Side-chain replacements in a minibinder against a Deinococcus VRR-NUC protein

The target was a VRR-NUC domain-containing protein from Deinococcus.

Target sequence: MTRRADHLRPATEAEVEASVVDRFALAGWYPVKTEANMLRRGKAGQTRPGHIPPGFPDYLFMLGLGEGTGLGLCVLVELKRPKGGKLSARQRLMRANLGQNYGLAVHVVRSMEEAEAVIALGDRLQAALLSASEGRL

Starting binder sequence: MTFLEALIEALERKGFPDAEEIAVGLIEAHENGGDPSEDESINLSPEQLEEILDIIDEIAEDAFYRR

All structures were computer models, and effects on binding were predicted from them rather than measured.

1. E50S with I59Q was predicted to reduce affinity greatly relative to the starting design, the first parent sequence. In the binder's third helix, E50 had formed a salt bridge with target R92, and I59 had rested against target Q100. The variant could not be placed reliably; losing either the charge or the nonpolar surface may have been responsible.

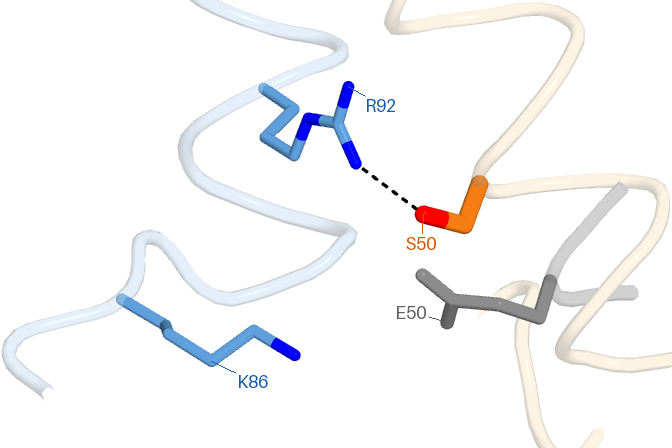
E50S, with the old side chain in gray, the new in orange, and target K86 and R92 in blue. Only one of the repeated predictions is pictured each time, with dashes for its possible hydrogen bonds; the description keeps to bonds found in a majority of the models.

2. When S37T and D57E were introduced, the computed result was a large impairment. Binder loop position 37 only grazed target A89 with either side chain, and the longer E57 kept the salt bridge to target R92. Binder H30 lost its hydrogen bond to the backbone of target P54, but these modest changes did not readily explain the penalty.

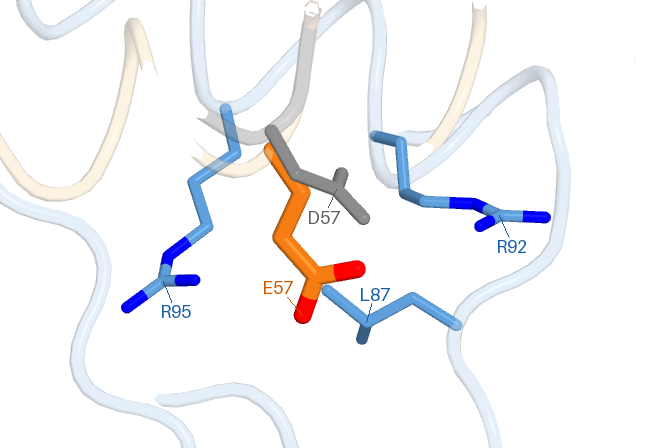
D57E beside target L87, R92 and R95.

3. E38Q with L53W left the modelled hold on the target far looser. Binder loop residue E38 had no stable partner, whereas L53, in the third helix, had lain against target A89 and R92. No dependable complex emerged, possibly because tryptophan was too bulky for that space.

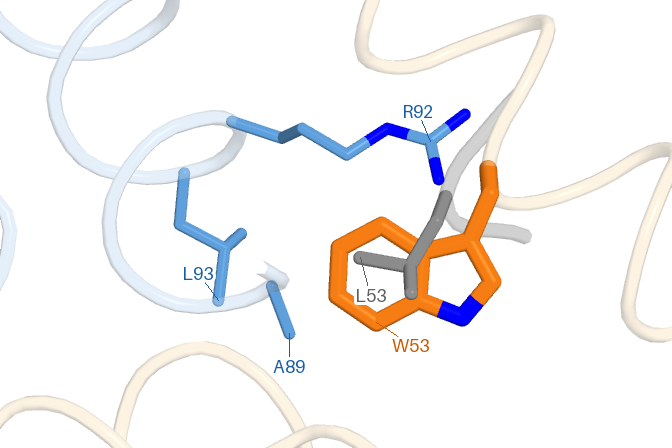
L53W with target A89, R92 and L93.

4. F3L with D62R neither helped nor hurt predicted binding, and the parent sequence was retained. In the binder's first helix, L3 kept the contacts of F3 with target A96, N97, Q100 and N101 but no longer reached L93. Binder position 62 made no lasting contact with either charge. Leucine apparently did most of the aromatic ring's work here.

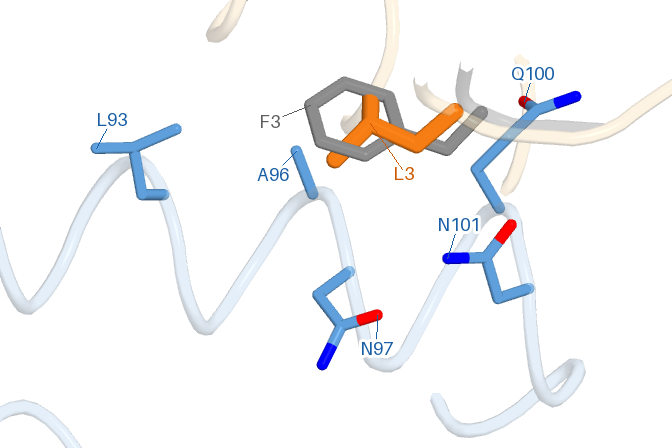
F3L among target L93, A96, N97, Q100 and N101.

5. G33E with D57E was predicted to reduce affinity. Binder loop residue E33 kept the backbone hydrogen bond to target R90 and added contact with target P54, while E57 still paired with target R92. However, binder M1 and A6 lost target Q100, and H30 lost its hydrogen bond, suggesting a less favorable seating overall.

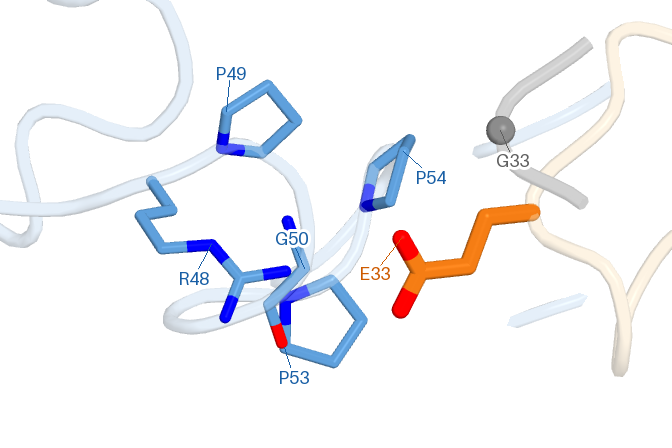
G33E near target R48, P49, G50, P53 and P54.

6. Introducing E28R and F64I improved computed binding, and this variant became the parent sequence. Position 28, in the binder's second helix, had no persistent target contact before or after. Late in the third helix, I64 retained target A105 but gave up H107. Binder P36 gained target A89, while H30 lost target P54 and R90. A smaller hydrophobic group may have suited position 64, but the contacts did not establish which replacement helped.

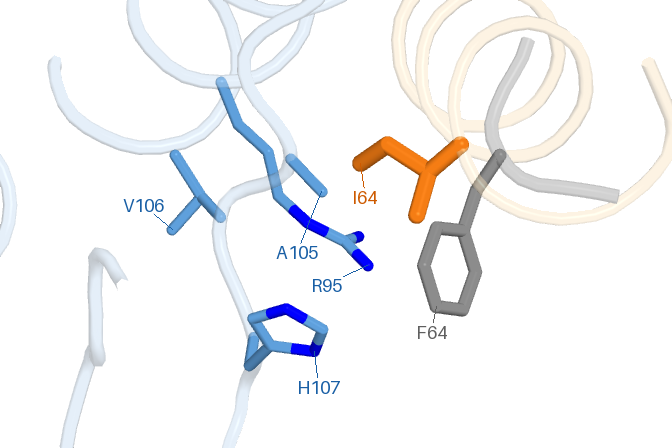
F64I beside target R95, A105, V106 and H107.

7. D54L with I56E left the predicted grip much weaker than that of the new parent sequence, with no reliable placement. In the binder's third helix, D54 had formed a salt bridge with target R92, and I56 had packed against target L93. The replacements plausibly mismatched both sites, offering a hydrocarbon to arginine and a charge to leucine.

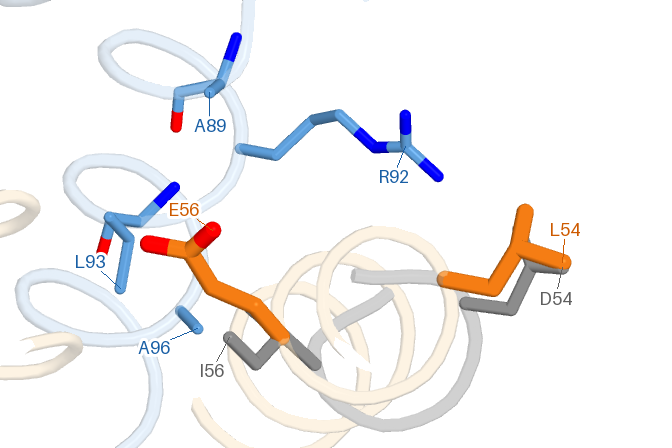
I56E and D54L laid onto the earlier design's pose, with target A89, R92, L93 and A96.

8. D35M with L53A severely hurt modelled binding. Binder loop residue D35 had lain against target R90, and L53 against target A89 and R92; the variant's own contacts were uncertain. Alanine probably left the leucine site underfilled, although removing an acid beside R90 could also have mattered.

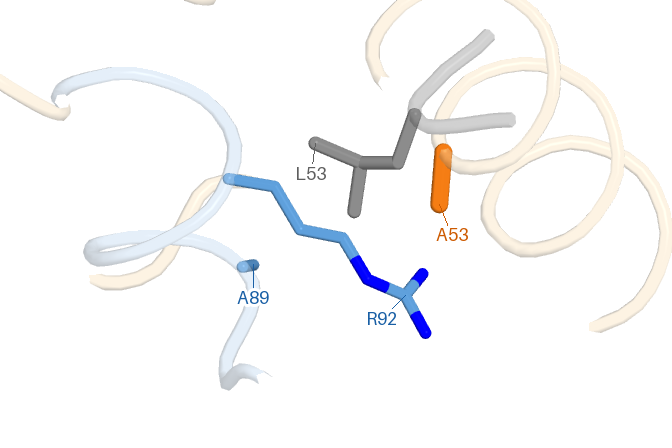
L53A facing target A89 and R92.

9. L53S with E61K was predicted to lower affinity sharply, and no trustworthy arrangement was found. Serine offered little of the nonpolar surface that binder L53 had presented to target A89 and R92. Lysine reversed the charge of binder E61, previously paired with target R95. Either change could have contributed.

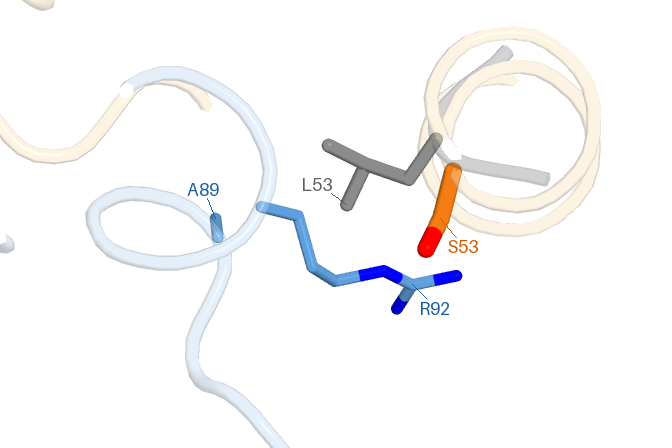
L53S laid onto the earlier design's pose, with target A89 and R92.

10. With G34L and A60N, the prediction was an improvement, and both entered the parent sequence. In the binder loop, L34 merely brushed target R90, losing the backbone hydrogen bond made by glycine. In the third helix, the larger, polar N60 stayed against target R95 and A96. Binder I64 replaced A63 against target G99, while E61 lost its salt bridge and D57 its packing on target R92. The helix may have settled differently, but the contacts gave no clear reason for the gain.

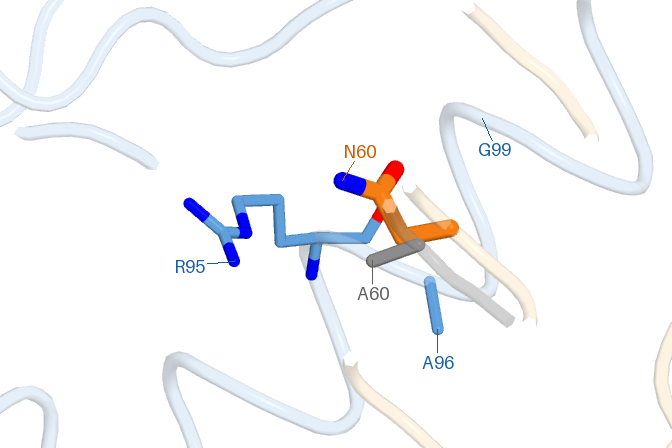
A60N with target R95, A96 and G99.

11. I27V with I59V made the computed hold far looser than that of the updated parent sequence. Position 27, in the binder's second helix, did not engage the target steadily in either form, and the shorter V59 scarcely reached target Q100. Reduced packing there, or within the binder itself, may have caused the loss.

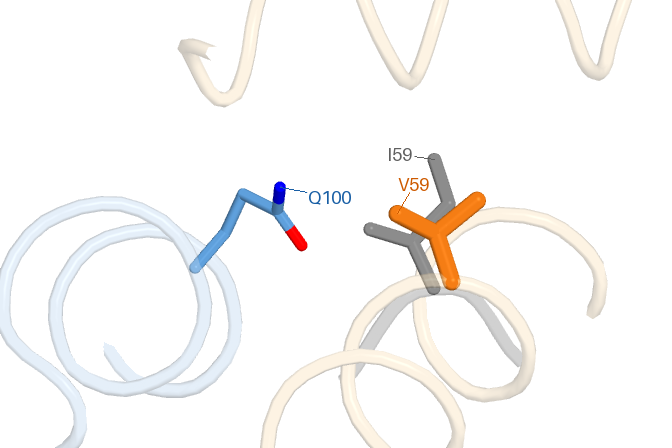
I59V beside target Q100.

12. V24A with I59V greatly harmed predicted binding and left the docking uncertain. Binder V24, in the second helix, had no regular target contact, whereas I59 had met target Q100. This second loss with valine suggested a preference for isoleucine at position 59, although both variants also trimmed the second helix.

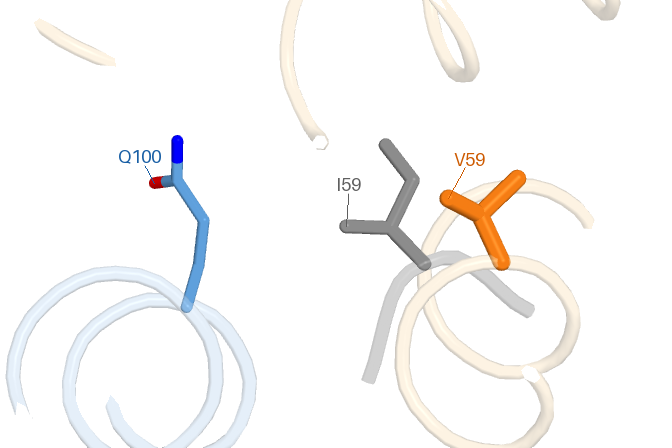
I59V and target Q100 in close-up.

13. F3L with D35L was expected to reduce affinity. Binder L3 again lost target L93, while L35 remained against target R90. Binder E38 gained a salt bridge to R90, but A6 and P36 lost target Q100 and A89, respectively. Since F3L had been tolerated in variant 4, removing the aspartate was the likelier cause, though the parent sequence had changed since then.

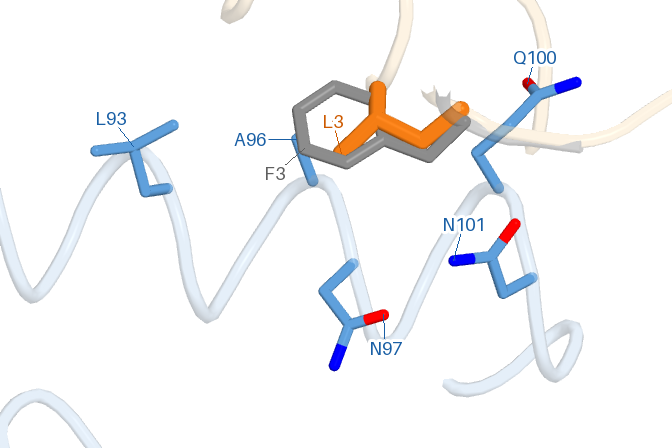
F3L with target L93, A96, N97, Q100 and N101.

14. Introducing A6P and A63L brought a large predicted impairment. Binder position 6 lost contact with target Q100, which position 63 retained. Binder M1 lost its hydrogen bond, and F3 and I56 lost target L93; new contacts from L53 and E61 evidently did not compensate. Proline, which lacks a backbone amide hydrogen, may have distorted the first helix.

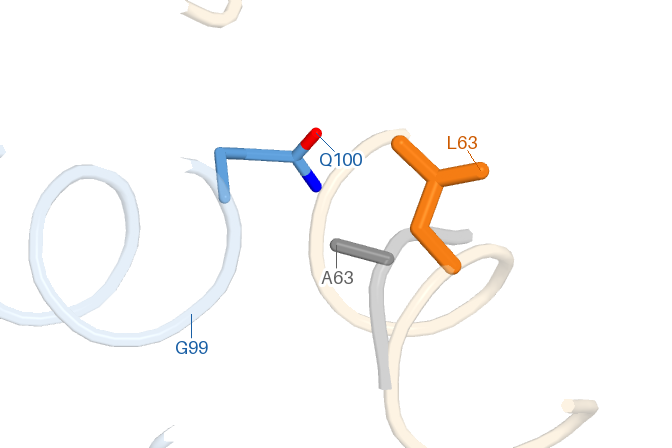
A63L beside target G99 and Q100.

15. T2N with G33Y left the modelled association much weaker. Binder position 2 only skimmed target Q100 and N101 in either form. Y33 kept the backbone hydrogen bond to target R90 and added packing against target T47, P53 and P54. The contacts did not explain the loss, but with variant 5 it suggested that the loop benefited from glycine's flexibility at position 33.

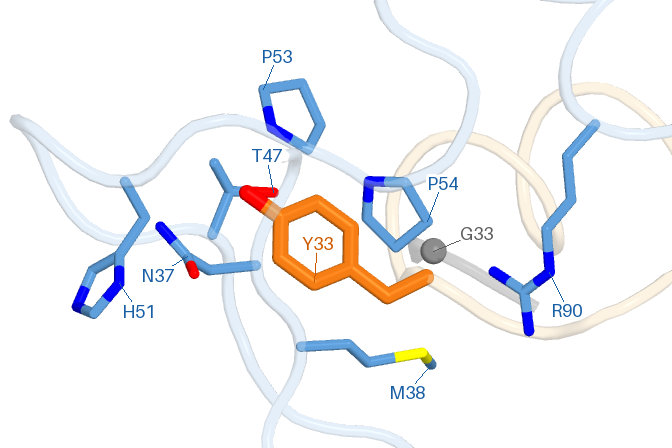
G33Y amid target residues including T47, P53, P54 and R90.

16. L53A with N60R substantially hurt computed binding and gave no reliable complex. Binder L53 had contacted target A89 and R92, and N60 target R95 and A96. Shortening the leucine probably sacrificed packing, and the new arginine may have been repelled by R95.

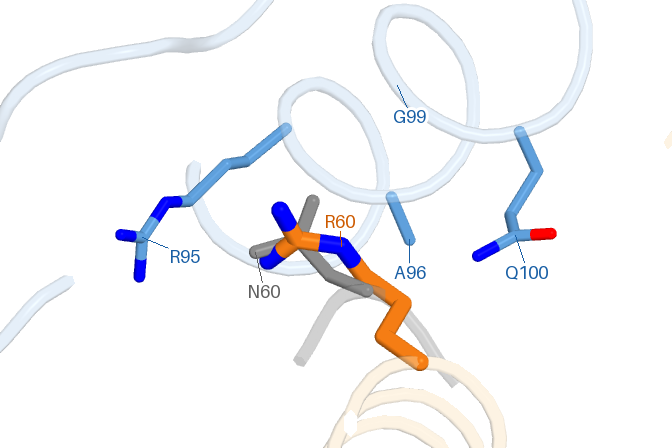
N60R with target R95, A96, G99 and Q100.

The best design was variant 10, which carried E28R, G34L, A60N and F64I and was predicted to bind far better than the starting design.

Final binder sequence: MTFLEALIEALERKGFPDAEEIAVGLIRAHENGLDPSEDESINLSPEQLEEILDIIDEINEDAIYRR

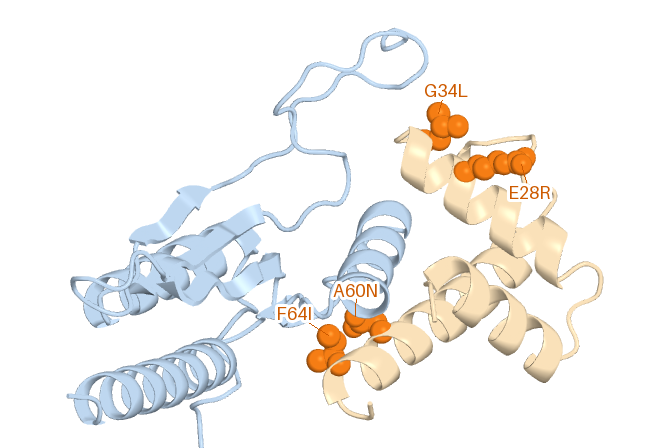
The final complex, with the target in pale blue, the binder in pale orange, and side chains differing from the start as orange spheres.

The predictions favored a binder that covered the target helix from A89 to N101 with closely fitted, largely nonpolar side chains. Binder F3, H30, P36 and I56 gathered around target L93, L53 met target A89 and R92, and A6, I59 and A63 lay against target Q100. Acids complemented the target's arginines, with binder E50, D54 and D57 bridging to R92 and D35 lying beside R90. Backbone hydrogen bonds linked binder M1, F3 and G33 to target Q100, N101 and R90, respectively. The preferred design also placed asparagine at position 60, against target R95 and A96, and isoleucine at 64, against target G99 and A105, although their effects were never separated from those of L34 and R28.

The predictions disfavored variants that enlarged or shrank binder L53, shortened I59 or made it polar, charged I56, removed the acids facing the target's arginines, lengthened D57, replaced G33, or put proline at 6 or arginine at 60. Because all replacements came in pairs, these preferences remained inferences, best supported where losses recurred, as at positions 53 and 59.